# Side-chain swaps in a nanobody against a DUF5615 protein

The target is a DUF5615 domain-containing protein from the Bacteroidota/Chlorobiota group.

Target sequence: MKILLDENLPKKLKADFGTEHEVKTVRDMGWLGKKNGEILGLIVFNGFDYFVTIDKNLRFQQNLDRIELKIFLLLAKNNRRETLQVLVEKIKERIQEGNLQKLNEIS

Starting nanobody, numbered sequentially rather than by an antibody scheme: QVQLVESGGGLVQAGGSLRLSCAASGYTYSIEGLGWYRQAPGKERELVAGINIVRGRIYYADSVKGRFTISRDNAKNTVYLQMNSLKPEDTAVYYCAAILKGDPGKYYWGQGTQVTVSS

Folding the sequences together gives this model.
């Protein structure tokens, strides 16, 4: 599966997904500063399956019905790697289980 | 190594049509996506339309939706852009782009084909 991490997540979090998934950040892709509509097109073209964010102001929510992208919203007290690592394990479990919504809250 | 060759550009009057072709060769079994970008003078290169073959998804930029159609032949080596109802604002160099499986964010580009729409 291809996973895109929002720009405000710690870069080292990529390693916590292991080798089973292709994980990139918005920064890795060179998409910082691009408008939401433009990023949606790039997400579709590049074949990302999941977007992971901690920002409750979801930038793509209004367009989710129009594209095949699922969001994991991390419900955490901060954005430190050690806090988020536990939630990454839950994301990996949810992907294996299937039956995902378009928006999936992880806590 | 993927190589992309565009063709079909040219000069056309506003309201006219053009069909761009992009032939892919080399490592074509590894292609995940094929698409068209464009760049007008002094502007950033922008995605116009794209097909993700692995996911079976198609994207169109809002500025071209309903006027442009992206398609691919059964051989999977050629992608087309049918451009209808052309406007002077569509004037740009059009680039074919490819993305390979397992290497997201690394783009392979053609040399580009000029499309000029006169009023």
């Amino acid at each position: 599966m291809k996973i895109l991490l929002d720009e405000n997540l710690p870069k080292k979090l990529k390693a916590d997904f292991g080798t089973e998934h292709e994980v990139k950040t918005v920064r890795d892709m060179g998409w910082l500063g691009k408008k939401n509509g433009e990023i949606l097109g790039l997400i579709v073209f590049n074949g990302f399956d999941y977007f992971v964010t901690i920002d409750k102001n979801l930038r793509f929510q209004q367009n989710l019905d129009r594209i095949e992208l699922k969001i994991f919203l991390l419900l955490a007290k901060n954005n430190r790697r050690e806090t988020l690592q536990v939630l990454v394990e839950k994301i990996k479990e949810r992907i294996q289980e299937g039956n995902l919504q378009k928006l999936n809250e992880i806590s | 190594q993927v190589q992309l060759v565009e063709s079909g550009g040219g000069l056309v009057q506003a309201g006219g049509s053009l069909r761009l072709s992009c032939a892919a060769s080399g490592y074509t079994y590894s292609i995940e996506g094929l698409g068209w970008y464009r760049q007008a003078p002094g502007k950033e290169r922008e995605l116009v339309a794209g097909i993700n073959i692995v996911r079976g998804r198609i994207y169109y930029a809002d500025s071209v939706k309903g006027r442009f159609t992206i398609s691919r032949d059964n051989a999977k080596n050629t992608v087309y852009l049918q451009m209808n109802s052309l406007k002077p604002e569509d004037t740009a160099v059009y680039y074919c782009a490819a993305i390979l499986k397992g290497d997201p964010g690394k783009y392979y580009w053609g040399q580009g084909t000029q499309v000029t729409v006169s009023s």

Every structure and binding effect described here is computed, and none has been measured.

## Design 1: G33A+R57Y+I99Y+Y107H

What happens when swaps touch all three of the nanobody's binding loops (CDRs)?

Result: Predicted affinity decreases sharply, and no reliable pose emerges. Arg57 had formed salt bridges with target Asp49 and Glu68, which tyrosine cannot do, while Ile99 and Tyr107 lay against target Phe45. No single swap can be blamed. The start remains the running best, the basis for each design until one improves on it.

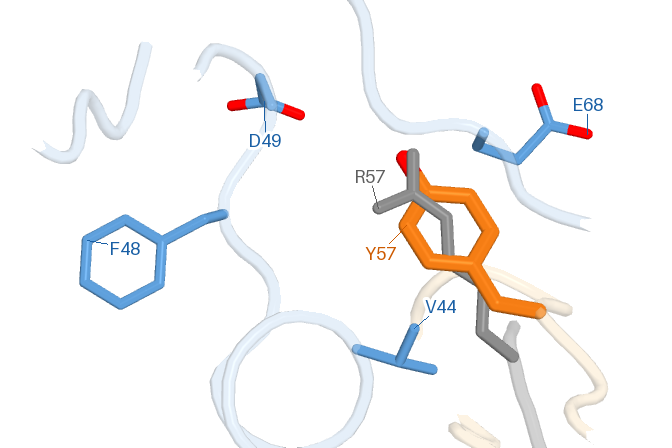
R57Y near target Val44, Phe48, Asp49 and Glu68, with the old side chain gray, the new one orange and target residues blue. Throughout, dashed lines are the polar contacts of just the one model drawn; the text counts only contacts that most of the models share.

## Design 2: R55A+I99G

What does trimming side chains in CDR2 and CDR3 do?

Result: This is a poorer predicted binder. Ala55 gives up arginine's salt bridge to target Asp49 and its hydrogen bond to the target's Gly47 backbone. Gly99 only grazes target Phe45, where isoleucine had fitted closely. Either loss could matter.

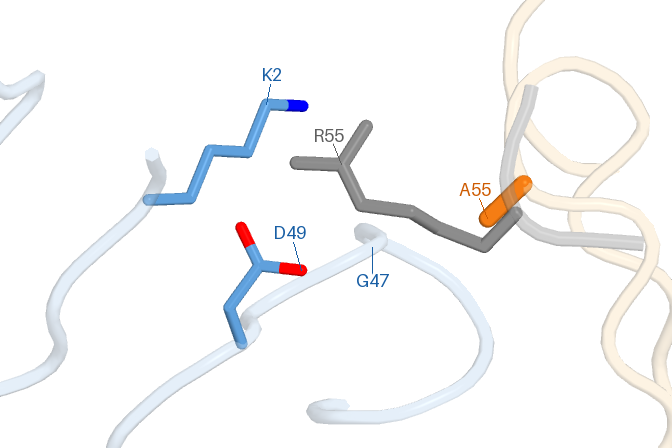
R55A beside target Lys2, Gly47 and Asp49.

## Design 3: R55H+G102A

How does histidine at 55 fare, alongside an alanine in CDR3?

Result: Predicted affinity is essentially unchanged, and the start is kept. His55 lacks the bridge to target Asp49, and position 102 makes no lasting contact either way. The pose shifts, bringing binder Ala97 against target Phe45 and binder Tyr59 against target Ile67, which may compensate.

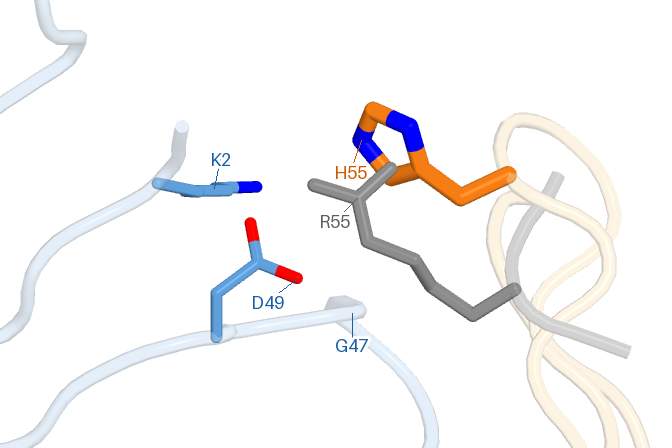
R55H beside target Lys2, Gly47 and Asp49.

## Design 4: E32A+I99K+G102P+Y107W

What follows from removing a CDR1 charge while remodelling CDR3?

Result: The design is a far poorer predicted binder, with no dependable pose. Alanine cannot keep Glu32's salt bridge to target Lys2, and Lys99 puts a charge where isoleucine met target Phe45. Both are plausible costs, inseparable here from the proline and tryptophan.

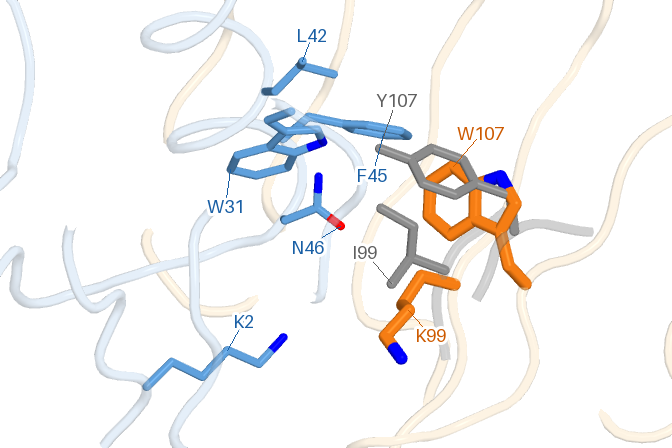
Y107W and I99K, overlaid on the earlier pose, near target Lys2, Trp31, Leu42, Phe45 and Asn46.

## Design 5: Y59V+Y107L

What if tyrosines in CDR2 and CDR3 become smaller, aliphatic residues?

Result: Predicted affinity increases, making this the running best. In a shifted pose, Val59 keeps target Val44 and exchanges target Gly41 for Glu68. Leu107 loses tyrosine's hydrogen bond to target Asn46 but nestles against target Glu38, Leu42 and Phe45. Binder Tyr37 gains hydrogen bonds to the target backbone nearby, so the smaller side chains may let the nanobody settle better against this helix.

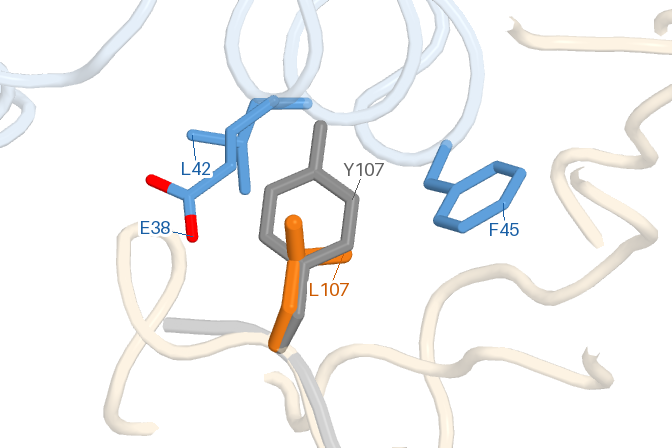
Y107L with target Glu38, Leu42 and Phe45, the old binder overlaid on the new pose.

## Design 6: P104D+G105F

How do an acid and an aromatic ring behave side by side in CDR3?

Result: Predicted affinity decreases. Pro104 had rested on target Met29, its backbone hydrogen-bonded to target Trp31 and Asn46, while Gly105's backbone bonded to target Lys34. These bonds disappear, and Phe105's contact with target Met29 apparently does not repay them.

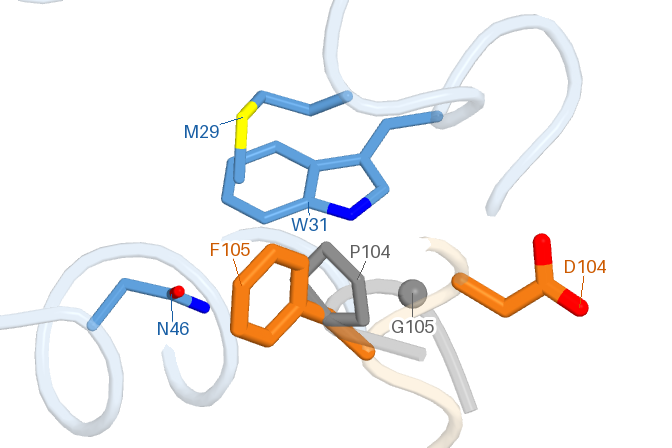
P104D and G105F with target Met29, Trp31 and Asn46, the old binder overlaid on the new pose.

## Design 7: G33S+P104D

What if the same aspartate is paired with a CDR1 serine?

Result: This is a better predicted binder and becomes the running best. Where Gly33 only brushed target Phe45, Ser33 sits against it and hydrogen-bonds to its backbone. The pose shifts, and Asp104 trades proline's contacts for a salt bridge and backbone hydrogen bond with target Lys24, despite the like charge of target Glu22 nearby. Binder Glu44 also pairs with target Lys34. These gains seem to outweigh the loss of binder Tyr37's hydrogen bonds, though neither swap is tested alone.

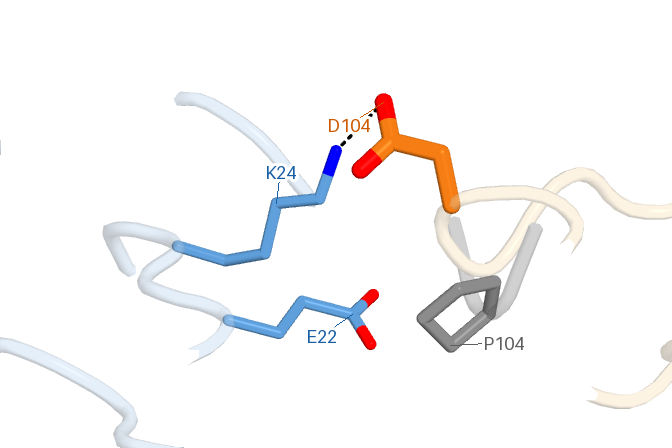
P104D with target Glu22 and Lys24, the old binder overlaid on the new pose.

## Design 8: T28I+G56S+V59Y+K101R

What comes of restoring Tyr59, along with three swaps away from the contact surface?

Result: Predicted affinity decreases. Tyr59 touches target Gly41 and Val44, as valine did, and adds a hydrogen bond to the target's Gly37 backbone. However, the nanobody framework loses its packing against target Leu42 and its bridge to target Lys34. The larger ring may unsettle that fit, although the other swaps could act indirectly.

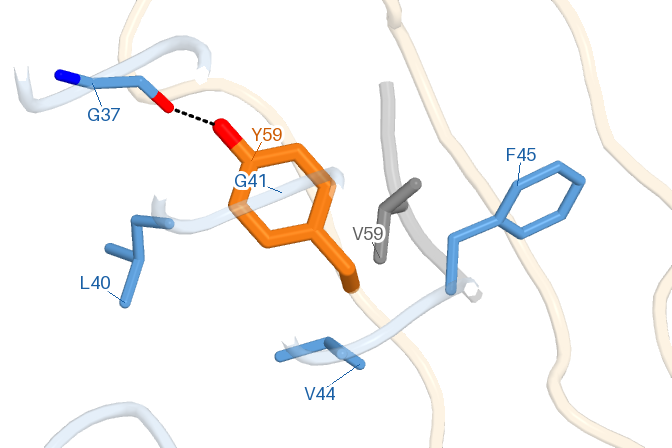
V59Y near target Gly37, Gly41, Val44 and Phe45.

## Design 9: G35S+I51S

What do serines at these CDR1 and CDR2 positions do?

Result: They give a much poorer predicted binder that cannot be placed reliably. Gly35 and Ile51 only skimmed target Phe45, so lost contacts explain little. Glycine may leave room for that ring, and isoleucine may support the nanobody's own core.

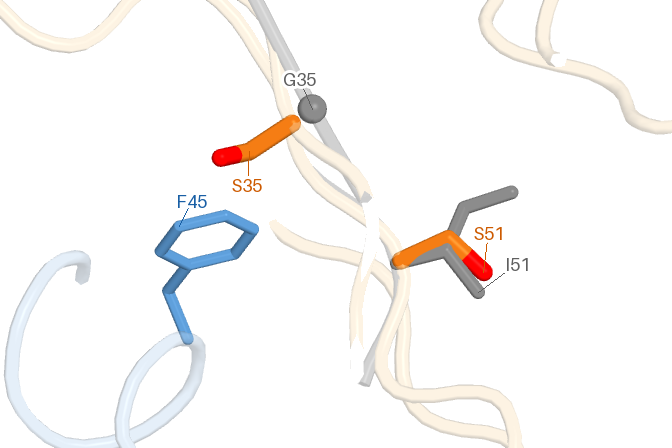
G35S and I51S, overlaid on the earlier pose, beside target Phe45.

## Design 10: E32Q+L34I+G35R+G50Y

How do two conservative CDR1 swaps combine with large replacements for two glycines?

Result: Predicted affinity decreases greatly, leaving no trustworthy pose. Glu32 was only lightly engaged, and binder positions 34, 35 and 50 just reached target Phe45. Arginine and tyrosine probably crowd the space that ring occupies.

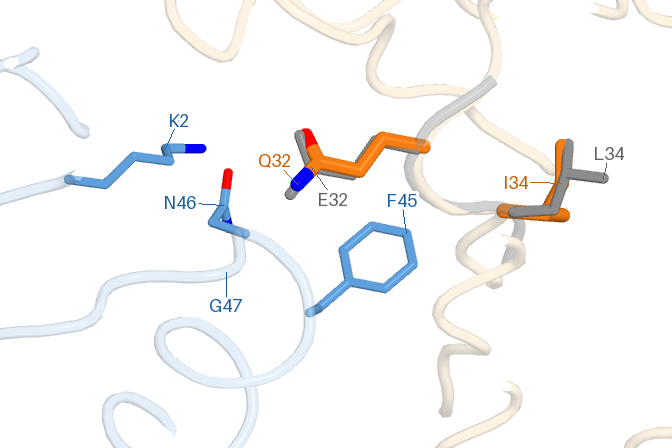
E32Q and L34I, overlaid on the earlier pose, near target Lys2, Phe45, Asn46 and Gly47.

## Design 11: G35R+G50R

What if only those glycines change, both to arginine?

Result: The nanobody is a far poorer predicted binder, again without a settled pose. Changing this pair is enough, which fits the idea that their lack of side chains leaves a hollow for target Phe45. Burying charge could add to the cost.

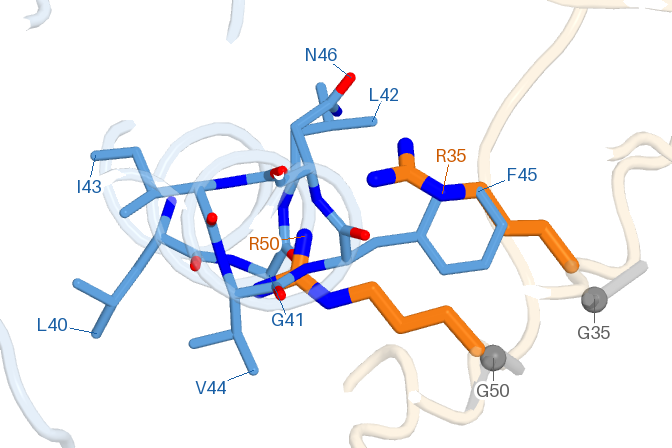
G50R and G35R, overlaid on the earlier pose, along target Leu40 to Asn46.

## Design 12: E32D+L34M+R55K+I99K

How do three like-for-like swaps fare with a lysine at 99?

Result: Predicted affinity decreases steeply. Lys55 keeps the bridge to target Asp49 but loses arginine's hydrogen bond to target Gly47. The shorter Asp32 loses touch with the target, and Met34 changes little. Lys99 gives up packing against target Phe45 and approaches target Lys2, where repulsion is a likely penalty.

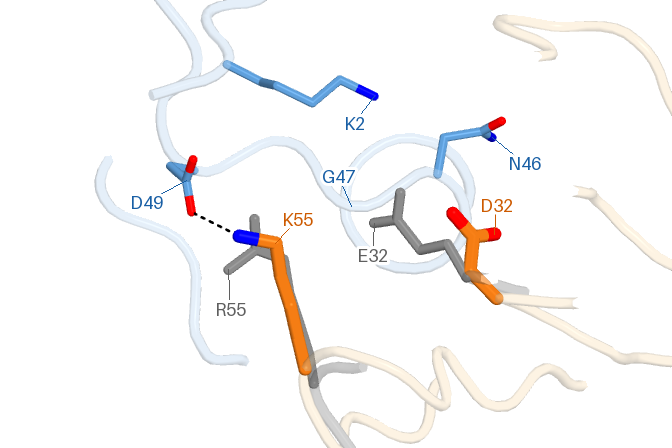
R55K and E32D near target Lys2, Asn46, Gly47 and Asp49.

## Design 13: T28I+I99T+G105F+L107T

What does Phe105 do in this background, with two CDR3 threonines and a CDR1 isoleucine?

Result: Predicted affinity increases, and all four swaps enter the running best. Where Gly105 hardly reached the target, Phe105 lies against target Lys2, Glu22, Lys24, Met29 and Phe48. Hydrophobic residues and the carbon stems of charged ones make a suitable bed for a ring. Thr99 and Thr107 make less contact than their predecessors and Ile28 makes no steady contact, so Phe105 is the likeliest contributor, though it is not isolated. In design 6 it reached only target Met29, which suggests that its value depends on the pose.

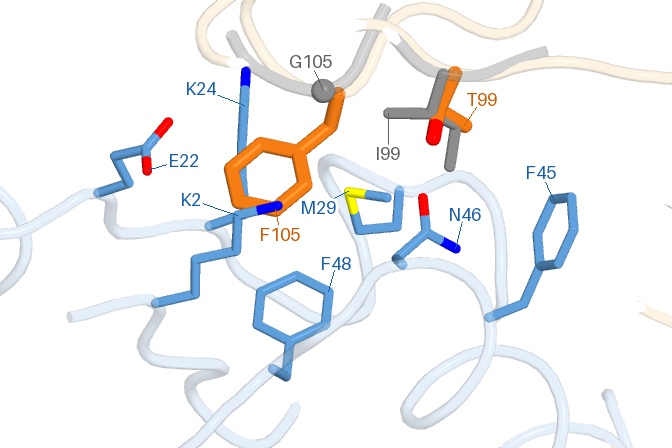
G105F and I99T among target Lys2, Glu22, Lys24, Met29, Phe45 and Phe48.

## Design 14: E32W+G50L

What is the effect of larger hydrophobic residues in CDR1 and CDR2?

Result: This is a much poorer predicted binder, with no credible pose. Tryptophan cannot reproduce Glu32's salt bridge to target Lys2, and Leu50 may intrude on the space for target Phe45.

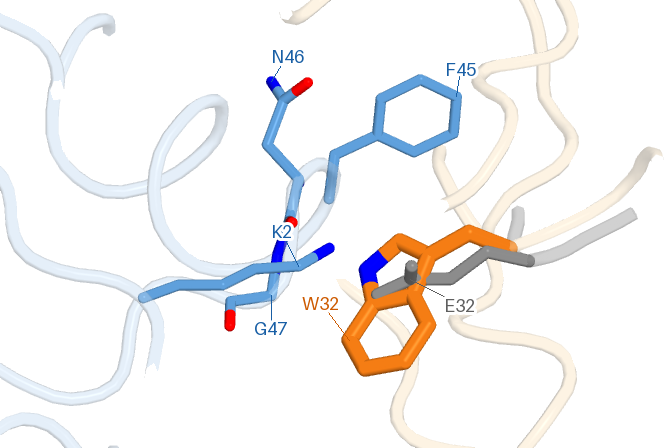
E32W, overlaid on the earlier pose, near target Lys2, Phe45, Asn46 and Gly47.

## Design 15: G35K+I51L

What happens with lysine at 35 and a mild swap at 51?

Result: Predicted affinity decreases sharply, and the pose is uncertain. Both original residues bordered target Phe45. Leucine preserves the hydrophobic character of 51, so suspicion falls mainly on the long, charged Lys35.

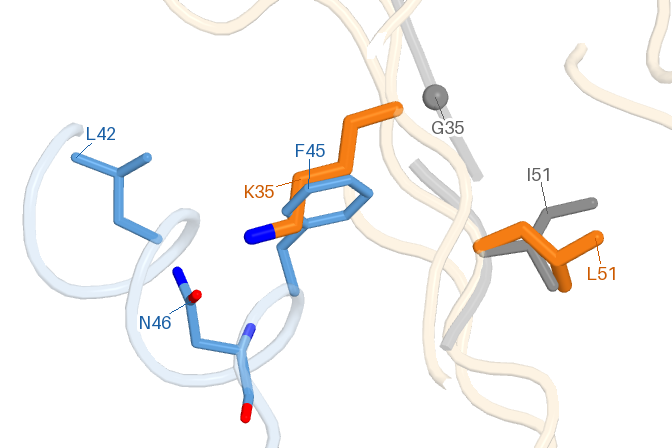
G35K and I51L, overlaid on the earlier pose, near target Leu42, Phe45 and Asn46.

## Design 16: E32Q+F105W

What about a neutral amide at 32 and a larger ring at 105?

Result: The pair makes a poorer predicted binder. Trp105 reaches the same target residues as phenylalanine. Gln32 replaces the bridge to target Lys2 with a hydrogen bond to the target's Asn46 backbone, and binder Asp104 loses its bridge to target Lys24. Reduced charge pairing may explain the decrease.

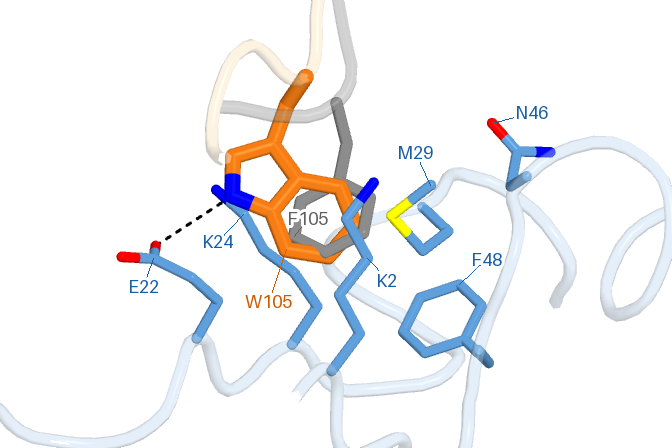
F105W among target Lys2, Glu22, Lys24, Met29 and Phe48.

## Design 17: G35F+I51P

How do phenylalanine at 35 and proline at 51 fare?

Result: Predicted affinity decreases greatly, and no convincing pose is found. Phe35 might be expected to stack with target Phe45, but it may instead take that ring's place. Proline could also distort the nanobody's strand.

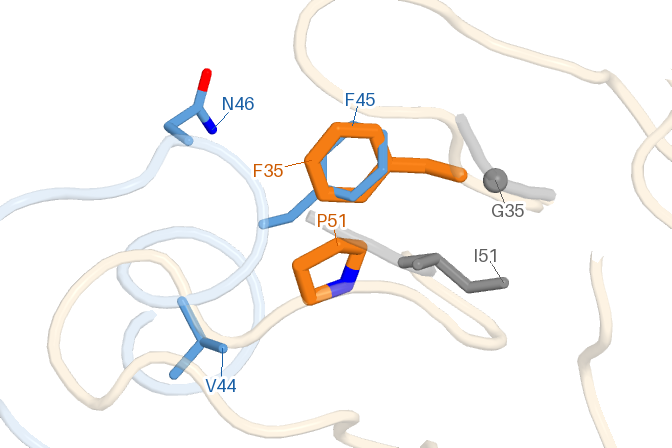
G35F and I51P, overlaid on the earlier pose, beside target Val44, Phe45 and Asn46.

## Design 18: E32L+L34N+G50I+N52Y

What follows from rebuilding the CDR1 and CDR2 surface around target Phe45?

Result: The design is a far poorer predicted binder and adopts a different pose. Leu32 meets target Phe45 instead of pairing with target Lys2, and Asn34 loses contact. Ile50 lands on target Arg66, while Tyr52 exchanges asparagine's hydrogen bond to the target's Phe45 backbone for contacts along target Asp65 to Glu68. The new contacts apparently cannot replace the old fit.

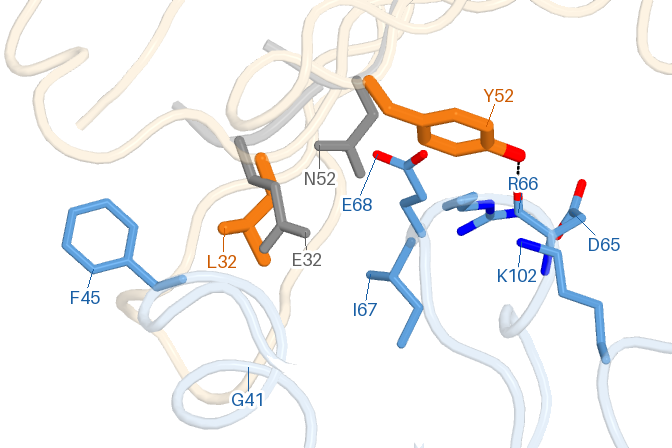
N52Y and E32L with target Phe45 and Asp65 to Glu68, the old binder overlaid on the new pose.

## Design 19: S33I+G50F

What if two binder positions flanking target Phe45 become hydrophobic?

Result: Predicted affinity decreases steeply, with no reliable placement. Isoleucine lacks the hydroxyl of Ser33, which hydrogen-bonded to the target's Phe45 backbone, and Phe50 probably obstructs the target's ring.

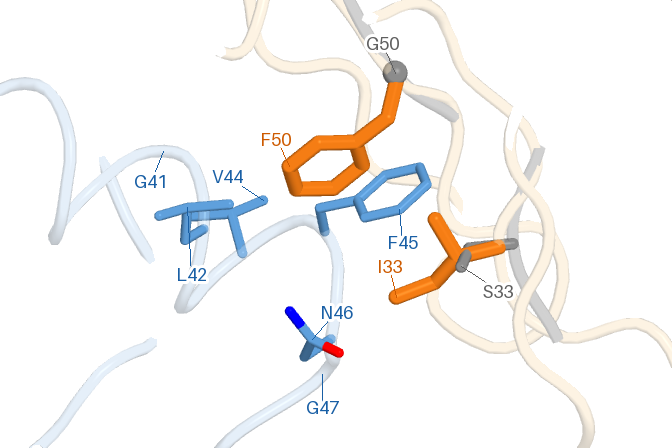
S33I and G50F, overlaid on the earlier pose, near target Gly41, Val44, Phe45 and Gly47.

## What this target wants from a binder

The overall best is design 13, a far better predicted binder than the start, with a confidently modelled interface. It carries T28I+G33S+Y59V+I99T+P104D+G105F+Y107T.

Final sequence: QVQLVESGGGLVQAGGSLRLSCAASGYIYSIESLGWYRQAPGKERELVAGINIVRGRIVYADSVKGRFTISRDNAKNTVYLQMNSLKPEDTAVYYCAATLKGDDFKTYWGQGTQVTVSS

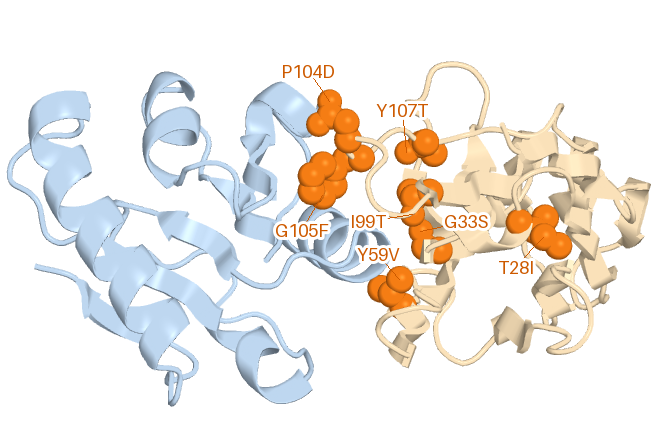
The final complex, with the target pale blue, the binder pale orange and side chains that differ from the start as orange spheres.

The predictions favor a binder that surrounds target Phe45 while leaving it room. Binder Tyr37 and Leu47 supply hydrophobic surfaces for target Phe45 and Leu42, while the small polar Ser33 and Asn52 hydrogen-bond to the target's Phe45 backbone. A compact Val59 covers target Gly41 and Val44. Binder positions 35 and 50 appear best left as glycine: every design replacing either is a far poorer predicted binder, although neither is swapped alone.

Around this center, the predictions favor complementary charges: binder Glu32, Glu44 and Asp104 pair with target Lys2, Lys34 and Lys24, respectively, and binder Arg55 and Arg57 with target Asp49 and Glu68. Individual bridges can be traded when the pose shifts. In the final pose, phenylalanine at 105 suits the patch around target Met29 and Phe48, and threonine is tolerated at 99 and 107.

The predictions argue against filling the space beside target Phe45, placing lysine at 99 near target Lys2, and choosing larger side chains at 59 or 105 at the expense of existing packing and salt bridges.